Client: The site on this M67 family peptidase from a Thorarchaeota archaeon mixes greasy side chains with charges and amides. How does an 82-residue minibinder cover the former without stranding the latter?

Target: MDVEEIVLTQNQIDALLAHAESWYPKECVALLFGHSATRRAIVSRMALMDNLAAARTTFAVKPEEQYRLLVEAEKRGDTMIGVFHSHPAPVRPSEKDLENMRLNPVVWIVASKSSGNWEYGSFILAQDDETNQIRTSIR

Starting binder: MEKMKDLLKEVSKLDDKKLPEEAFEEIEKAYEKAKKDGYSEEIVNKAAEEFIKDNPDVDFTEEQKEFIRFLIKFLFVMALFQ

Here is the predicted structure of the unmutated complex.
């Protein structure tokens, strides 16, 4: 994916951070659906995933739930353009995140809570297999 | 741990579109080949086209072809939670 920014509404960002807070200190994941144009990824819908895992550093979902979410997105003509992920620290993709980014080279929004506040950044894989931070824009 | 073909069989029951039983293993093979390139709409489309070309003795409907493409996409997304 060749984009220089990901665009969300304030309500979408607020929902993602509230989702991360509700699972804290466990990891959370959300899928971001929409389209890309003119090197911008535009989020139209989000799927806030339930984490069924017991451990703080793992994530588990039901395959049937994920299947239904993708069916719904396909009906709208949306594609998965990003993944939102929270973890304890830092505000950068982890080694495990890099493995997943190689398989799904979409925009990755990483959130971390430090000093009682949520911080986030948006990343893509570059051609040299390194992460590049891109702009997170509010519309 | 469930093999991806068995996962496909399970979730395909949630849909009205049917595929021949033997198709699910071949879809898994198409995904395994495609994942080296990473997910994109182009890669998923190419993988589905190669799958259909490699199974010329099966006359897939257009709805079945789109379902095969969708199942390949589903496997890419499921890999996020492996």
């Amino acid at each position: 994916m060749d984009v220089e920014e990901i665009v969300l509404t304030q309500n979408q960002i607020d929902a993602l951070l509230a989702h991360a807070e509700s699972w804290y200190p466990k990891e959370c994941v959300a899928l971001l659906f929409g389209h890309s144009a003119t090197r911008r990824a535009i989020v139209s819908r989000m799927a806030l995933m339930d984490n069924l895992a017991a451990a703080r550093t793992t994530f588990a979902v039901k395959p049937e739930e994920q299947y239904r979410l993708l069916v719904e997105a396909e009906k709208r003509g949306d594609t998965m353009i990003g993944v939102f992920h929270s973890h304890p620290a830092p505000v950068r993709p982890s080694e495990k995140d890099l493995e997943n980014m190689r398989l799904n080279p979409v925009v990755w929004i990483v959130a971390s809570k430090s000093s009682g506040n949520w911080e986030y950044g948006s990343f893509i894989l570059a051609q040299d297999d390194e992460t590049n931070q891109i702009r997170t824009s509010i519309r | 741990m469930e093999k991806m073909k068995d996962l496909l069989k399970e979730v395909s029951k949630l849909d009205d579109k049917k595929l021949p039983e033997e198709a699910f293993e071949e879809i898994e093979k198409a995904y395994e080949k495609a994942k080296k390139d990473g997910y994109s709409e182009e890669i998923v489309n190419k993988a589905a086209e190669e799958f259909i070309k490699d199974n010329p003795d099966v006359d897939f409907t257009e709805e079945q072809k789109e379902f095969i493409r969708f199942l390949i996409k589903f496997l890419f997304v499921m890999a996020l939670f492996q």

Consultant: Take the changes step by step against the incumbent, the best design so far. All structures and binding outcomes here are computed, not measured.

Client: The first step changes the binder's L to A at position 14 and K to A at position 35. In helix 1, L14 touches target E64 and Y67; in helix 2, K35 touches target L103. Does this improve or spoil binding?

Consultant: It is predicted to spoil it. A14 has no steady contact and A35 only grazes L103, so lost packing is the likely cost.

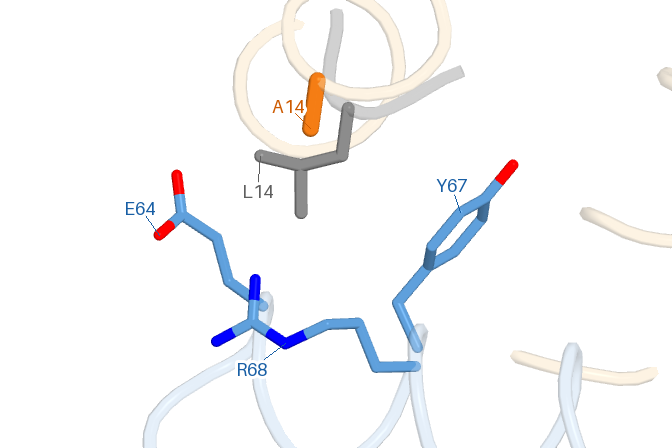
L to A at position 14 near target E64, Y67 and R68, with the old side chain gray, the new orange and the target blue. These views use one predicted model apiece and draw its polar contacts as dashes; some don't hold up in repeat predictions, and the text doesn't count them.

Client: In helix 4, is F to M at position 74 with V to A at position 77 worth pursuing? Both rest on target Q66 and L70, with F74 also on Y67 and V77 on M80.

Consultant: No, predicted binding is far worse, with no reliable pose. Shrinking both probably hollows out the interface's center.

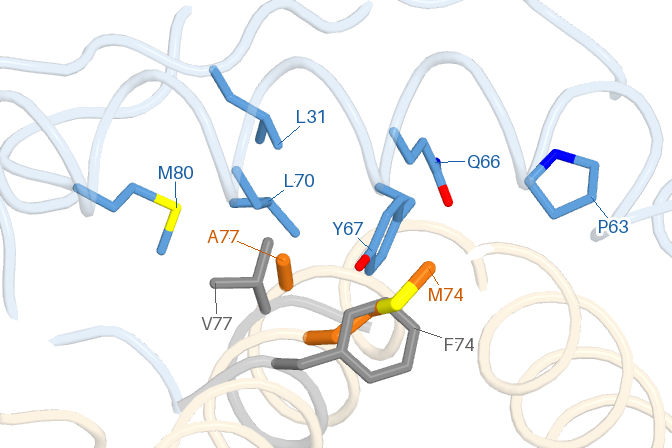
F to M at position 74 and V to A at position 77, near target Q66, Y67, L70 and M80.

Client: Binder R69 forms a salt bridge with target E74, and binder A79 touches target L103. With R to Q at position 69 and A to E at position 79, is binding tightened or loosened?

Consultant: Loosened, by the look of the prediction. The bridge disappears and E79 brings charge against the leucine; either could hurt.

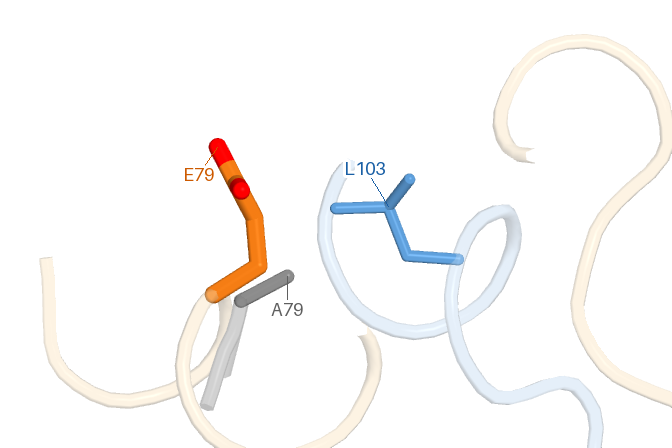
A to E at position 79, near target L103.

Client: How does E to Q at position 10 with L to R at position 80 fare? E10 sits near the like-charged target E64; L80 contacts target M80, N104 and W108.

Consultant: Worse, as modelled. Q10 hardly reaches E64. R80 adds hydrogen bonds to target N100 and N104, but burying its charge may cost more than they return.

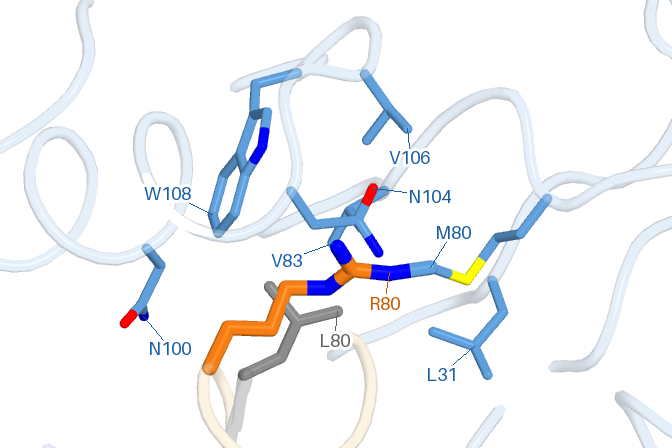
L to R at position 80, near target M80, N100, N104 and W108.

Client: Binder F70 covers target Y67, L70, V71 and E74, and binder K73 pairs with that glutamate. Do F to L at position 70 and K to L at position 73 help or harm?

Consultant: They greatly harm predicted binding, leaving no trustworthy pose. A ring and a salt bridge go together, so the blame is unresolved.

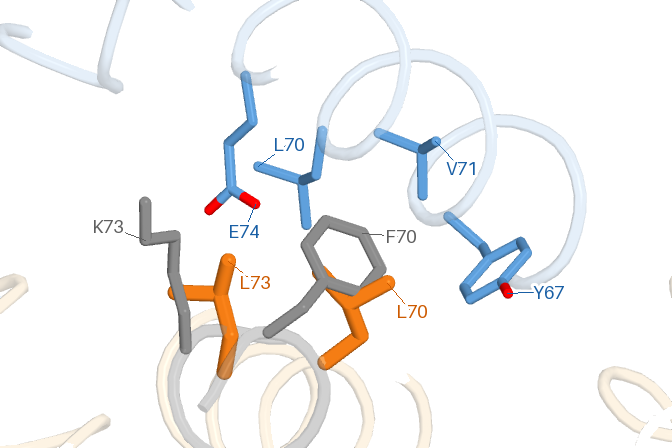
F to L at position 70 and K to L at position 73, near target Y67 and E74.

Client: Is D to E at position 15 with R to H at position 69 worthwhile? D15 hydrogen-bonds to target Y67, and R69 bridges to target E74.

Consultant: No, it is expected to bind far worse. E15 merely leans on Y67, and the shorter, mostly neutral H69 loses E74. Two polar anchors vanish, plausibly explaining the drop.

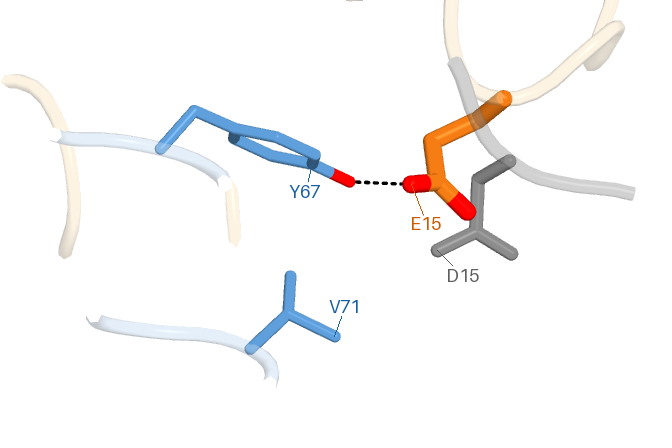
D to E at position 15, near target Y67 and V71.

Client: Now D to E at position 15 comes with M to W at position 78, where methionine touches target P63 and Q66. Tighter or looser?

Consultant: Tighter, in the prediction, and both changes enter the incumbent. E15 both hydrogen-bonds to and rests on target Y67, while W78 extends to target V61. Broader coverage may help, though neither change is isolated.

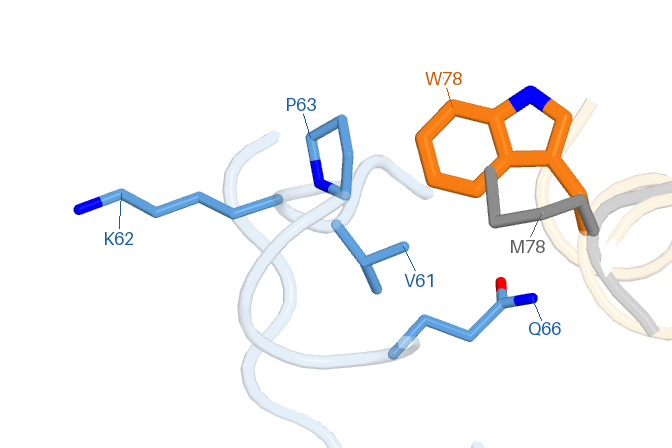
M to W at position 78, near target V61, P63 and Q66.

Client: How does D to G at position 16 with A to E at position 79 compare? Loop residue D16 has no lasting contact; A79 touches target L103.

Consultant: Its computed binding is worse. G16 also stays clear, and E79 still meets L103. Both variants carrying E79 lose, suggesting that this leucine suits an uncharged neighbor.

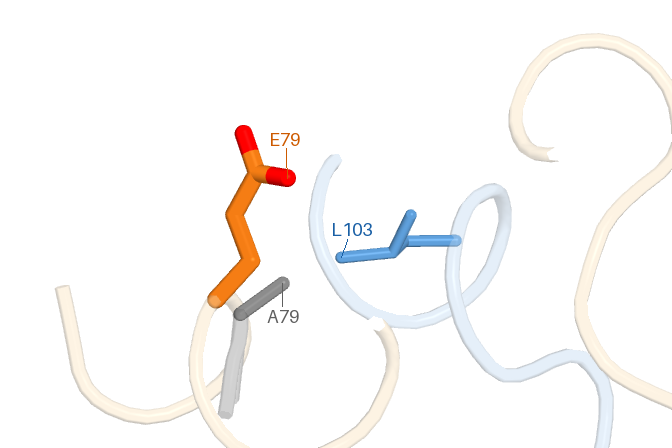
A to E at position 79, beside target L103.

Client: Do L to Y at position 80 and F to V at position 81 improve or spoil binding? L80 sits among target M80, V83, N104 and W108; F81 against target V29, L31, M49, F59 and V61.

Consultant: They are predicted to spoil it badly. Y80 gains hydrogen bonds to target N100 and W108, but V81 retains only V61, probably leaving a hydrophobic pocket empty.

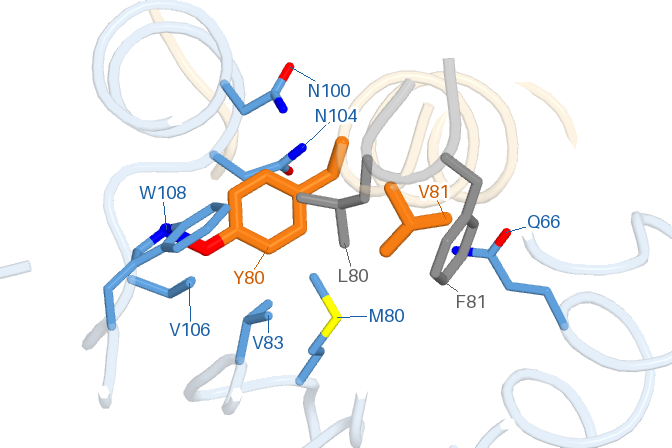
L to Y at position 80 and F to V at position 81, near target Q66, N100 and W108.

Client: Is V to A at position 11 with L to I at position 80 promising? V11 touches target Y67, and L80 fills the pocket lined by target W108.

Consultant: No, modelled binding is worse. A11 touches target P63 and Y67, but I80 misses W108 and binder L14 slips off Y67. Thinner packing could be responsible.

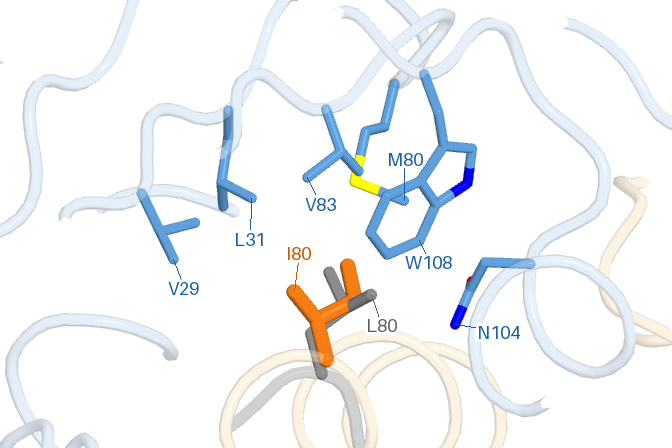
L to I at position 80, near target M80, V83, N104 and W108.

Client: With F to L at position 70 and K to R at position 73, does the grip tighten or loosen? F70 spans target Y67 through E74, where K73 forms its bridge.

Consultant: It loosens sharply in the prediction. Binder L70 touches only Y67. R73 keeps the bridge, but binder R69 loses its own, perhaps because two arginines compete for one carboxylate.

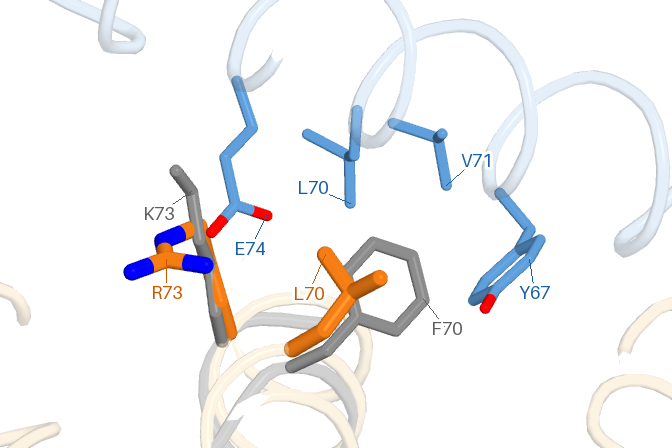
F to L at position 70 and K to R at position 73, near target Y67 and E74.

Client: How does Y to D at position 39 with L to K at position 80 fare? Loop residue Y39 touches target M80, N104 and V106 and shares a backbone hydrogen bond with target L103. L80 is pocketed beside it.

Consultant: Far worse, as computed, and the pose changes. D39 detaches and K80 pairs with target E74 instead. This largely greasy patch apparently rejects the added charges.

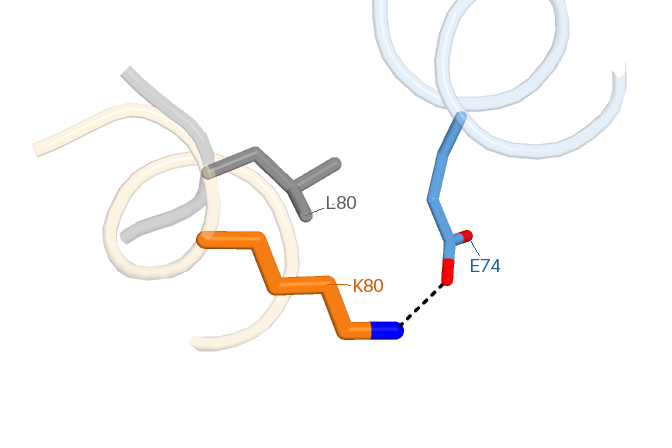
L to K at position 80, near target E74, with the old binder laid onto the new pose.

Client: Does combining L to A at position 14 with F to L at position 70 help or harm? Both old residues rest on target Y67, among other contacts.

Consultant: It helps predicted binding, and both are carried forward. A14 touches target E64, and binder L70 touches target Y67 and E74. Binder F67 now meets Y67, while binder E15 trades its hydrogen bond for a salt bridge with target R68. Each change loses in other pairings, so together they may permit a better seating.

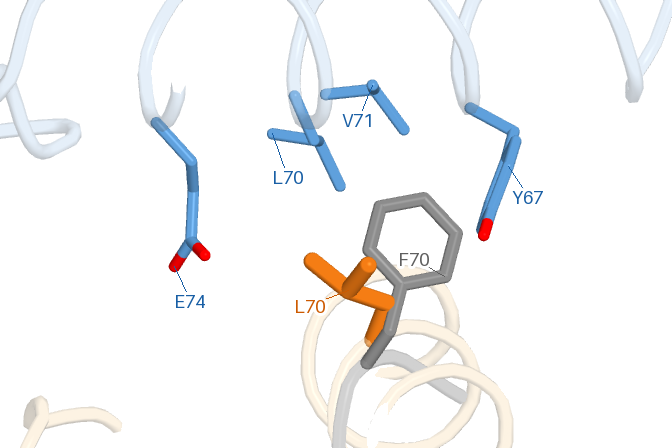
F to L at position 70, near target Y67, L70, V71 and E74.

Client: Is W to N at position 78 with L to I at position 80 worth pursuing? W78 covers target V61, K62, P63 and Q66; L80 reaches target W108.

Consultant: Yes, it is expected to bind better and becomes the incumbent. N78 hydrogen-bonds to Q66, while I80 keeps target M80, V83 and N104 but loses W108. Amide pairing may offset the lost bulk, though the credit cannot be divided.

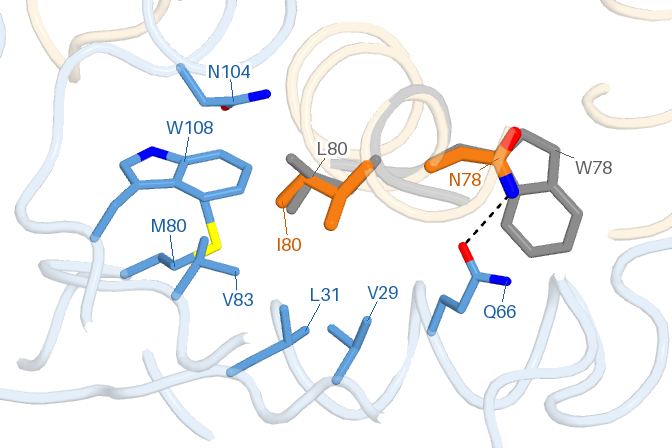
L to I at position 80 and W to N at position 78, near target Q66, M80 and N104.

Client: With K to I at position 35 and K to W at position 73, is binding tightened or loosened? K35 touches target L103; K73 lies on target L70 and bridges to E74.

Consultant: Greatly loosened, the prediction suggests, with no dependable pose. Tryptophan cannot replace that salt bridge, a plausible cause.

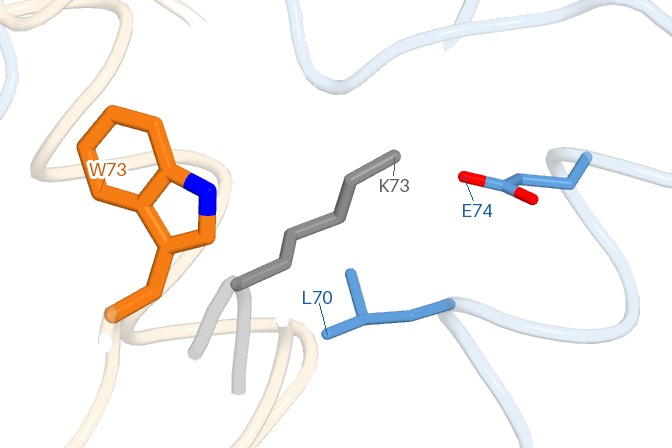
K to W at position 73, near target L70 and E74, with the variant laid onto the earlier pose.

Client: How does V to W at position 11 with V to W at position 77 compare? V11 touches target P63 and Y67; V77 touches target L70 and M80.

Consultant: Worse, as modelled. W11 adds target E64 and W77 adds target L31 and F33, but binder E10 and A14 lose their contacts. The bulk may lever helix 1 away.

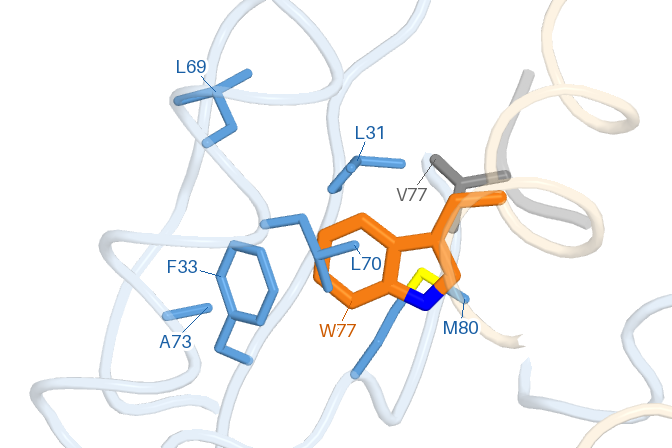
V to W at position 77, near target L31, F33, L70 and M80.

Client: Do K to Y at position 17 and F to W at position 74 improve or spoil binding? Loop residue K17 brushes target Y67; F74 lies against target P63, Q66 and Y67.

Consultant: They spoil predicted binding severely. Y17 makes no stable contact. W74 adds target L70 and a hydrogen bond to Q66, but binder E15 loses target R68, perhaps because the larger ring shifts the fit.

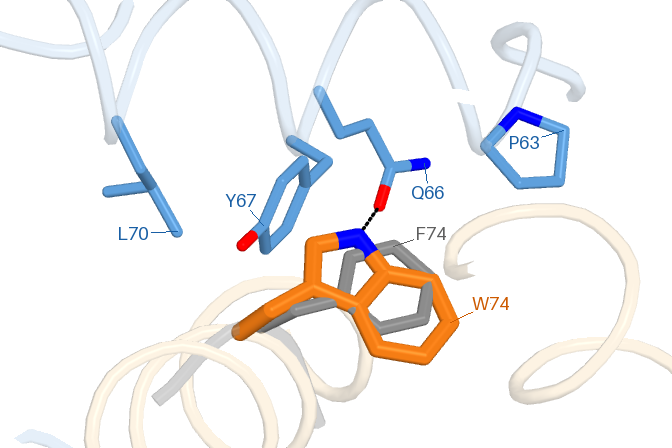
F to W at position 74, near target P63, Q66, Y67 and L70.

Client: Is V to I at position 11 with L to F at position 71 worthwhile? Both touch target Y67, and V11 also meets target P63.

Consultant: No, computed binding is far worse. Both keep their partners and only binder E10 leaves P63, so the contacts do not explain the drop.

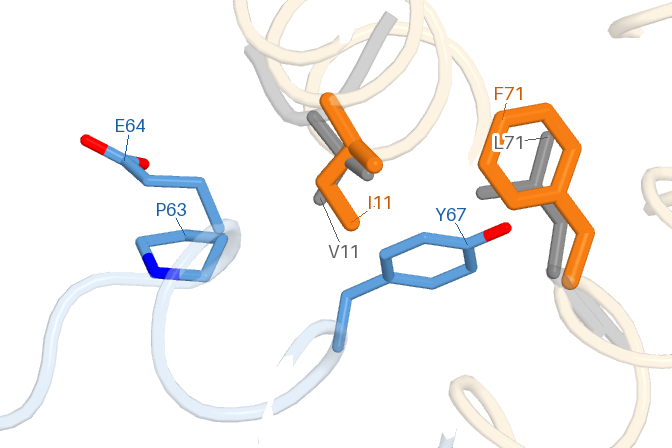
V to I at position 11 and L to F at position 71, near target P63, E64 and Y67.

Client: Which design is best overall, and what does this target want?

Consultant: The incumbent carrying A14, E15, L70, N78 and I80, which has a confidently modelled interface and far better predicted binding than the start.

Final binder: MEKMKDLLKEVSKAEDKKLPEEAFEEIEKAYEKAKKDGYSEEIVNKAAEEFIKDNPDVDFTEEQKEFIRLLIKFLFVNAIFQ

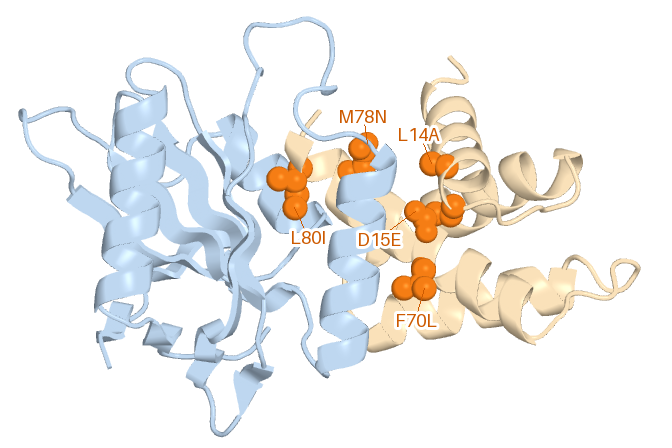
The final complex, with the target pale blue, the binder pale orange and side chains differing from the start as orange spheres.

The predictions favor a closely fitted hydrophobic core along binder helix 4: F74 against target P63, Q66 and Y67, V77 against target L70 and M80, an aliphatic residue at position 80, and F81 against target V29, L31 and M49. Around target L103 and N104, they favor keeping binder Y39, K35 and the small A79.

For polar partners, they favor binder R69 and K73 at target E74, binder E15 at target R68, and binder N78 at target Q66. They disfavor charge at binder positions 79 and 80, shrinking the core, and extra bulk around target Y67. These preferences come from paired changes, and the same substitution can win or lose with a different partner.